Researcher: The target is the nucleoside-triphosphatase THEP1 from Archaeoglobus fulgidus: MKVAVTGRPGVGKTTLCLKVHESLKDKMTVGGFITKEVRRDGVRVGFKLVDLSSGNEEWLARVGEGKARVGKYAVNVEGLEEFLDSVRTDADLVIIDEVGPMELKSRKFVRFVENLMGRERLLFTIHLKSRHRLLDRIRREFKVYVIDESNRNRIAEEITRILEG

The starting design is a 91-residue minibinder: MGPGVRIIDNNGKEIGSYSEKLEKKQKALIERVIDRFEELEREIKGVEEVDVYNLDDGEYVDLVVFIKAKPEAEEEVLRRIKEILSIIDNS

Co-folded model of the target and the binder:
């Protein structure tokens, strides 16, 4: 039971992951992480990874200078790779939010995701328009949902039912 | 063909594109194009958010631009997209 969710930035992919986590956390062990936006005075300044098991946080990317960049954001590749070392993957369900252009700057992240793909229960979010061999593999092997504001709640409920059962 | 520039509206519809590949060594041109797209958020009333993703594959630049705009801004957004993409043609 391998599920992927895609949609435009800000459509609610992370919110969907949190709803699924909240619904299933008392029924099975849940590992992995989500990504949250960080805003200052209403302006998005970056993104943080949040470990679903420990609650530990790490900057994924923030506005500034850097070698690895996506748009105006400098990607904290070293911080991401260090964060991955402590992420719980020996759980009944592993949630990865997001397999996207920032995370794909890390070869360690690519290997981390590849090592998960044989597991029984997975929920990934993926970038709508990114082109990468890992994303192509996910799109081929996973049941893919495209969400928007009108369907995201119904799809969250469907995914919860699929992964529960 | 994948590489180039793609502009996507808040419904996921492609509303502009430049289909020819941009080589990575054209860094100054690429940075100028990115800056021009990001400026739309400040310059056009009704543009709520612009997200630019440079999705490089090691040799060529692949830019995806997401523009969230109110209906009243759509005509101006389309005009500015054409203007910005013309920067590439004039390089």

What is the site like?

Modeller: The target presents loops at Arg8 to Gly10, Gly71 to Lys72 and His127 to Ser130, along with strand residues Arg39, Arg44, Arg69, Val70 and Tyr73, and helical Pro101. All structures and effects here come from computational scoring of the interface, not from experiment.

Researcher: The first round changes the binder by Gly16Glu, Glu38Tyr and Leu55Phe. What happens?

Modeller: The result is expected to be a far stronger binder and becomes the parent, the design on which further swaps are made. The start has no reliable placement on the target. Now Tyr38, on the first helix, lies against target Gly71 and Lys72, while Phe55, on the second strand, meets target Pro101 and Ser130. Loop residue Glu16 makes no lasting contact. The broad aromatic rings plausibly supply packing, though no swap is isolated.

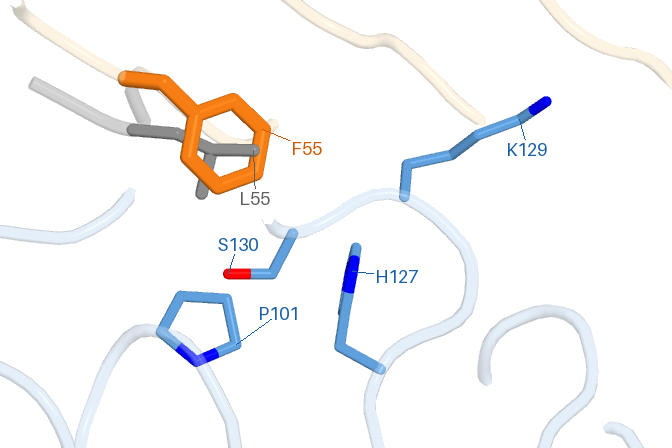
Leu55Phe near target Pro101 and Ser130, with the old side chain gray, the new one orange and target residues blue. Here and below, any dashes link polar atoms that lie close in one sampled model; the text counts only contacts that most of the models share.

Researcher: What about Asn11Glu, Ile34Thr and Glu49Asp?

Modeller: They are predicted to be very harmful, so the parent stays. There, loop residue Asn11 grazes target Arg8, helical Ile34 rests on target Gly71, and Glu49, on the second strand, forms salt bridges with target Arg39 and Arg44. The variant cannot be placed reliably, so its contacts cannot identify a culprit.

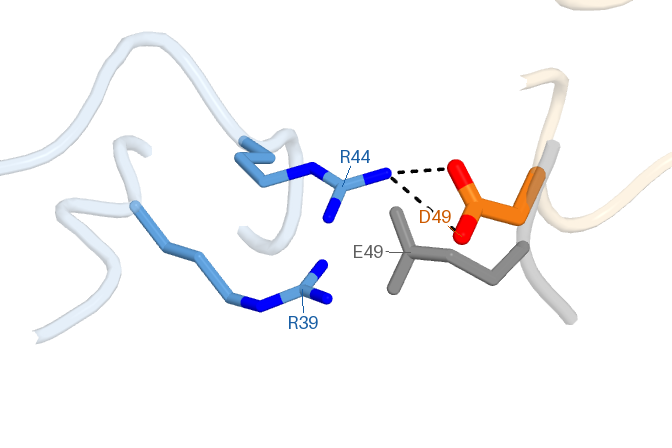
Glu49Asp beside target Arg39 and Arg44.

Researcher: And Asn10Ser, Asn11Glu and Tyr18Asp, all in loops?

Modeller: Predicted binding is about the same, and they are not kept. Ser10 loses the hydrogen bond from Asn10's backbone to target Arg8, but binder Asp9 supplies one instead, which may compensate. Neither Glu11 nor Asp18 holds a contact.

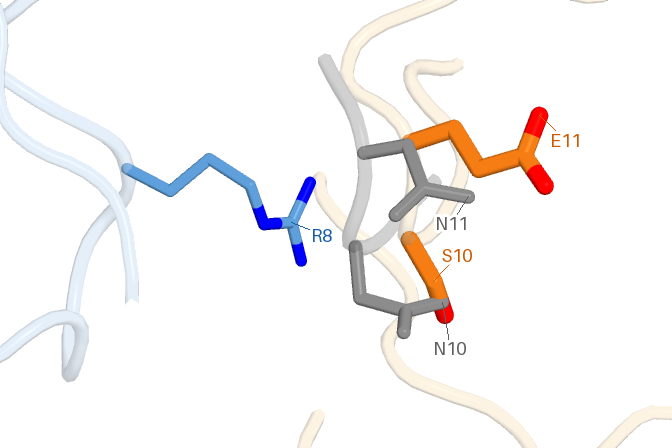
Asn10Ser and Asn11Glu with target Arg8.

Researcher: How do Asp9Gln and Tyr53Val fare?

Modeller: This design is predicted to bind far more weakly and is dropped. Tyr53, on the second strand, spans target Pro9, Val70, Pro101 and His127. The smaller valine reaches only Val70 and Pro101, and binder Phe55 also leaves that proline. Since binder Asp9 only brushes target Arg8 in the parent, losing the ring is the likelier cause.

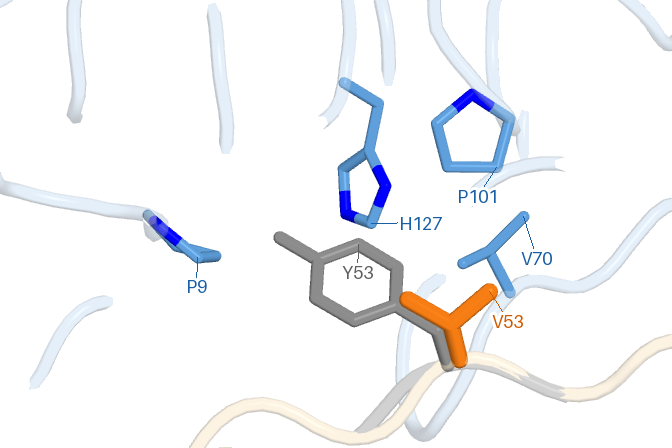
Tyr53Val among target Pro9, Val70, Pro101 and His127.

Researcher: What follows from Ser17Gly and Tyr38Glu?

Modeller: The pair is predicted to destabilize the complex greatly, so the parent stands. Glu38 still lies against target Gly71 and Lys72, even hydrogen bonding to the latter's backbone, but binder Tyr53 loses target Val70 and binder Glu49 loses its bridge to target Arg39. Tyrosine may seat the binder better, although Gly17, which makes no steady contact, could also loosen its loop.

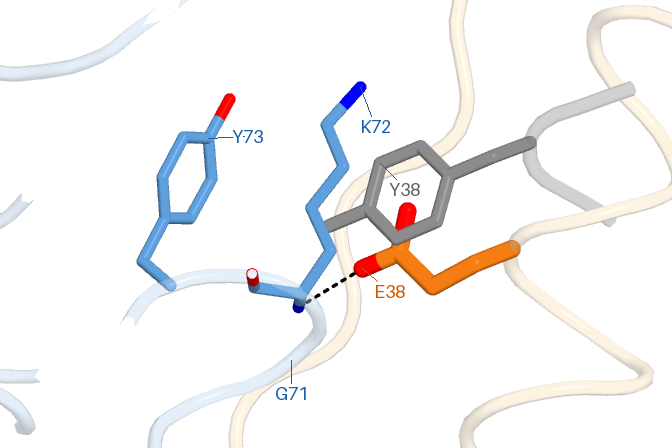
Tyr38Glu with target Gly71, Lys72 and Tyr73.

Researcher: Suppose the swaps are Glu49Asp, Tyr60Leu and Val64Ile.

Modeller: They are predicted to be harmless but bring no gain, and are left behind. The shorter Asp49 still pairs with target Arg39 and Arg44. On the third strand, Ile64 touches target Lys129 as valine does, and position 60 stays out of steady contact.

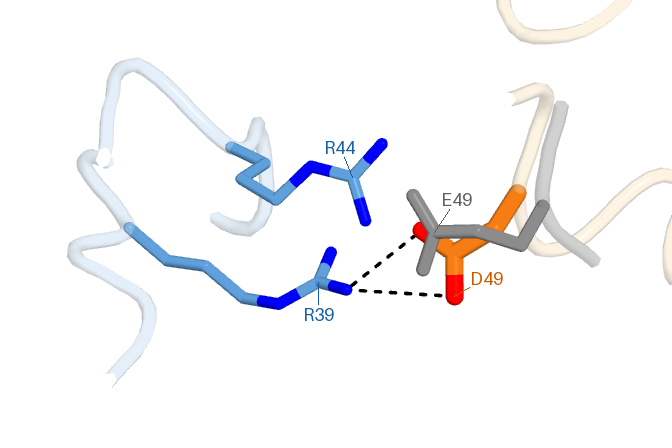
Glu49Asp with target Arg39 and Arg44.

Researcher: And Glu49Asp with Asn54Leu?

Modeller: That variant is far inferior by the score and is discarded. It has no dependable docked position. In the parent, Asn54 on the second strand hydrogen bonds to the backbone of target Gly71, which leucine's side chain cannot do. Because Asp49 is tolerated in the previous round, suspicion falls on Leu54.

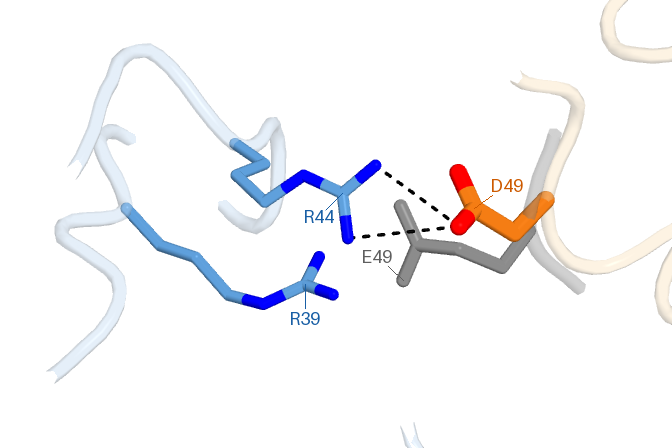
Glu49Asp shown with target Arg39 and Arg44.

Researcher: What do Asn10Ser, Glu43Lys and Pro71Lys do?

Modeller: Expected binding hardly changes, and the parent remains. Ser10 keeps the backbone hydrogen bond to target Arg8, while the binder's helical positions 43 and 71 engage the target neither before nor after. Elsewhere, contacts come and go with little apparent net effect.

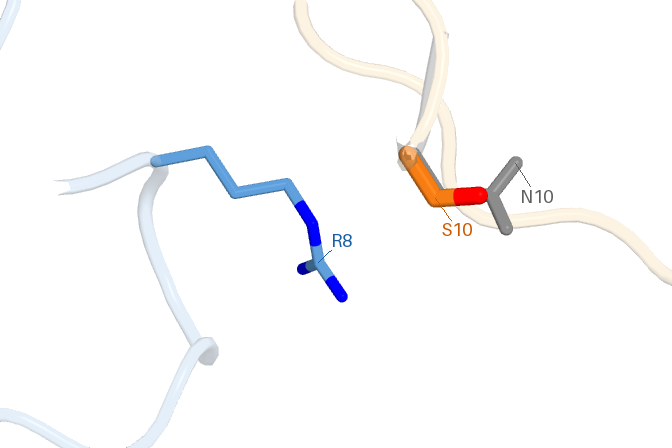
Asn10Ser beside target Arg8.

Researcher: How about combining Asn10Ser, Tyr18Asp and Glu49Asp?

Modeller: The combination is predicted to bind slightly more tightly and becomes the parent. Asp49 keeps the salt bridge to target Arg39 and loses target Arg44, but no longer sits near the like charge of target Glu37. Binder Asp9 takes over the backbone bond to target Arg8 from position 10, and Asp18 has no stable partner. Less repulsion may help, yet each swap also appears in a neutral round, so none earns the credit alone.

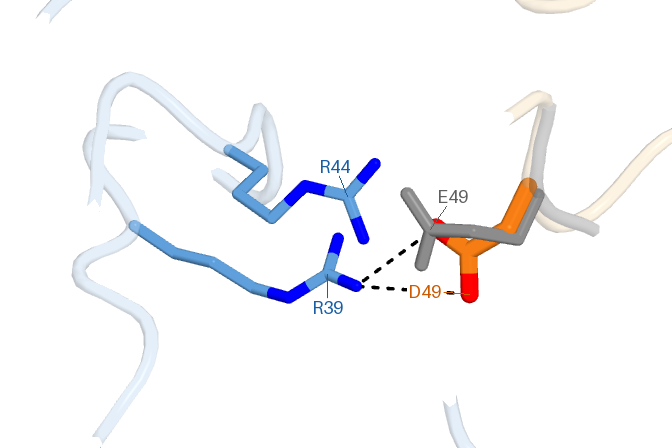
Glu49Asp near target Arg39 and Arg44.

Researcher: What comes of Ser10Val and Ile34Thr?

Modeller: The variant is expected to be a weaker binder and is set aside. Val10 loses serine's light touch on target Arg8, and binder Asp9 loses its bond there too. Thr34 still meets target Gly71, but a smaller, more polar side chain may cover it less well. Either swap could be responsible.

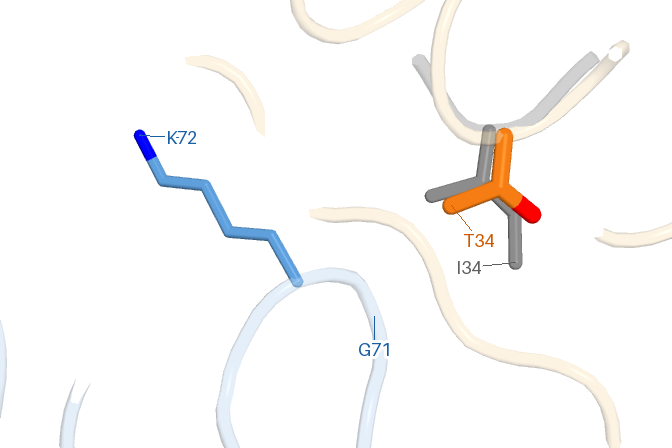
Ile34Thr with target Gly71 and Lys72.

Researcher: And Asn54Leu with Phe55Met?

Modeller: Together they are predicted to be very harmful, leaving the parent unchanged. No trustworthy bound arrangement emerges. Leucine removes the polar group suited to the backbone of target Gly71, while flexible methionine replaces the ring against target Pro101 and Ser130. Both may contribute.

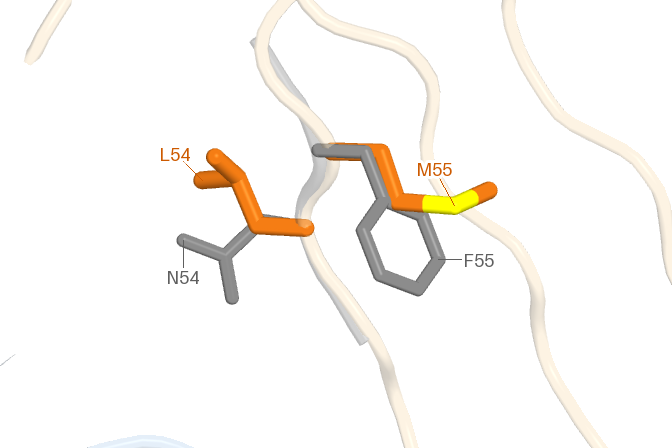
Phe55Met and Asn54Leu, with the old binder laid onto the new pose and no target residue near enough to draw.

Researcher: What about Ser10Trp and Asp49Glu?

Modeller: They are about level with the parent by the score and are not adopted. Despite its bulk, Trp10 only skims target Arg8, as serine does. Glu49 pairs with target Arg44 instead of Arg39 and again approaches target Glu37, suggesting that either acid can serve.

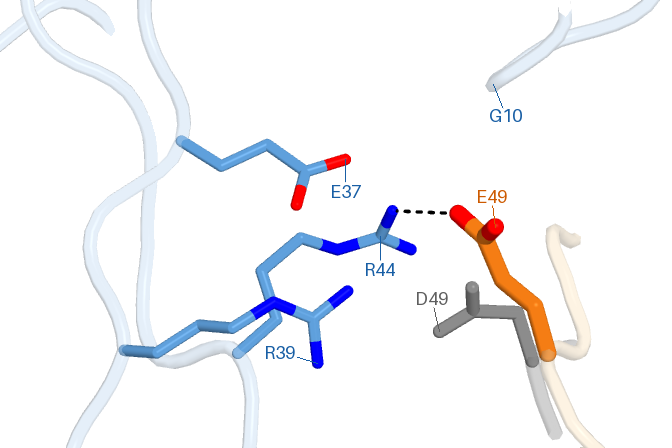
Asp49Glu with target Glu37, Arg39 and Arg44.

Researcher: How do Glu43Lys, Asn54Leu and Glu59Asp compare?

Modeller: This design is predicted to bind much more weakly and is rejected. Its position on the target is uncertain. Binder Glu43 and Glu59 have no steady contacts to lose, whereas Asn54 bonds to target Gly71. Leu54 keeps accompanying the loss of a reliable pose, which suggests that this hydrogen bond matters.

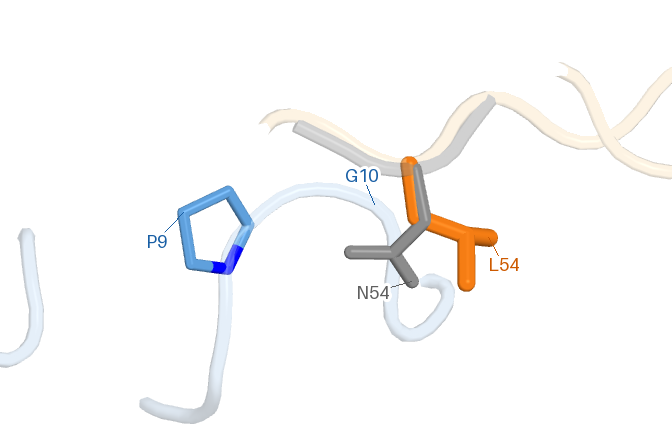
Asn54Leu near target Pro9 and Gly10, with the old binder laid onto the new pose.

Researcher: What happens with Arg6Lys and Asp56Glu?

Modeller: They are predicted to stabilize the complex slightly, giving a new parent. Arg6, on the first strand, sits near the positive charge of target Lys129. Lys6 has no persistent contact, so repulsion may ease. Position 56 stays out of contact, and the backbone bond to target Arg8 moves from binder Asp9 to Ser10. The swaps' contributions cannot be separated.

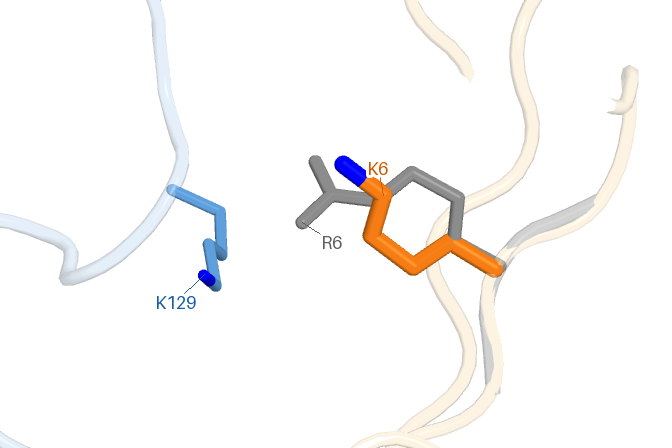
Arg6Lys with target Lys129.

Researcher: And the loop swaps Asn11Glu and Ser19Val?

Modeller: By the score they are inferior, so the parent holds. Glu11 gives up asparagine's faint contact with target Arg8, binder Ser10 loses its backbone bond there, and Val19 finds no partner. A disturbed loop is plausible, but Glu11 is tolerated in an earlier combination, so the cause is unclear.

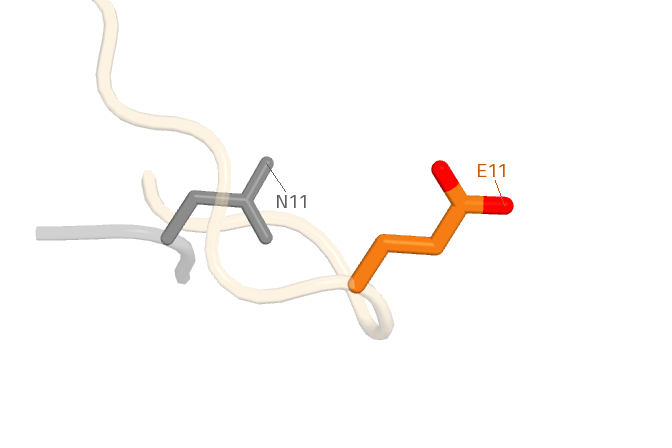
Asn11Glu, with the old binder laid onto the new pose and no target residue close enough to show.

Researcher: What do Glu41Tyr, Asp57Trp and Lys68Thr give?

Modeller: The set is predicted to be harmful and is not kept. Helical Tyr41 trades a slight contact with target Lys72 for a hydrogen bond to target Gly42's backbone and packing on target Val43. On the strands, Trp57 grazes target Arg131 and Thr68 bonds to target Arg8. However, binder Ser10, Val50 and Phe66 lose their respective contacts with target Arg8, Arg44 and Lys129, which may outweigh the gains.

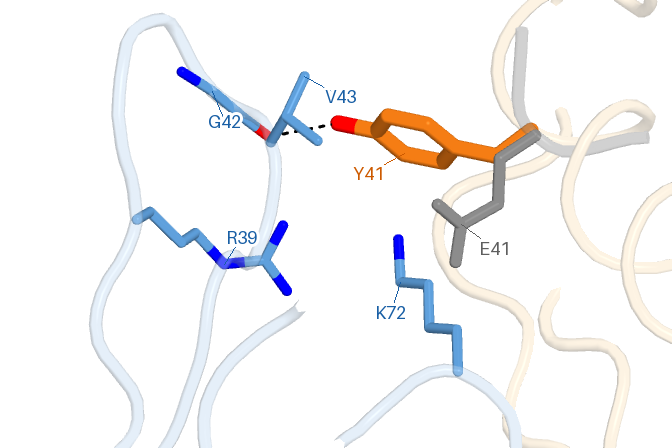
Glu41Tyr with target Gly42, Val43 and Lys72.

Researcher: Which design is best overall?

Modeller: The one carrying Arg6Lys, Asn10Ser, Gly16Glu, Tyr18Asp, Glu38Tyr, Glu49Asp, Leu55Phe and Asp56Glu. It has a confidently modelled interface and is expected to be a far stronger binder than the start: MGPGVKIIDSNGKEIESDSEKLEKKQKALIERVIDRFYELEREIKGVEDVDVYNFEDGEYVDLVVFIKAKPEAEEEVLRRIKEILSIIDNS

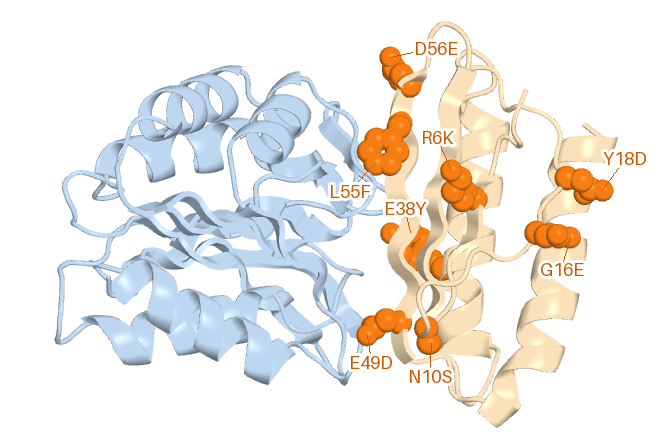
The final complex, with the target pale blue, the binder pale orange and side chains that differ from the start as orange spheres.

Researcher: What does this target want from a binder?

Modeller: The predictions favor an interface built around the binder's second strand. It carries aromatic Tyr53 and Phe55 around target Pro101, and polar Asn54 for the backbone of target Gly71. Either acid at position 49 suits target Arg39 and Arg44, and binder Asp51 also pairs with the latter. From the helix, hydrophobic Ile34 and aromatic Tyr38 cover the target's Gly71 loop. Nonpolar binder residues Ile8, Val64 and Phe66 lie against target Lys129, while the loop backbone at Ser10 holds target Arg8.

The predictions argue against leucine at binder position 54, valine at 53 and glutamate at 38, and more tentatively against threonine at 34 and methionine at 55, though each is seen only alongside other swaps. Keeping like charges away from target Glu37 and Lys129 may help a little, and preserving the existing contacts appears more valuable than adding new ones at the edges.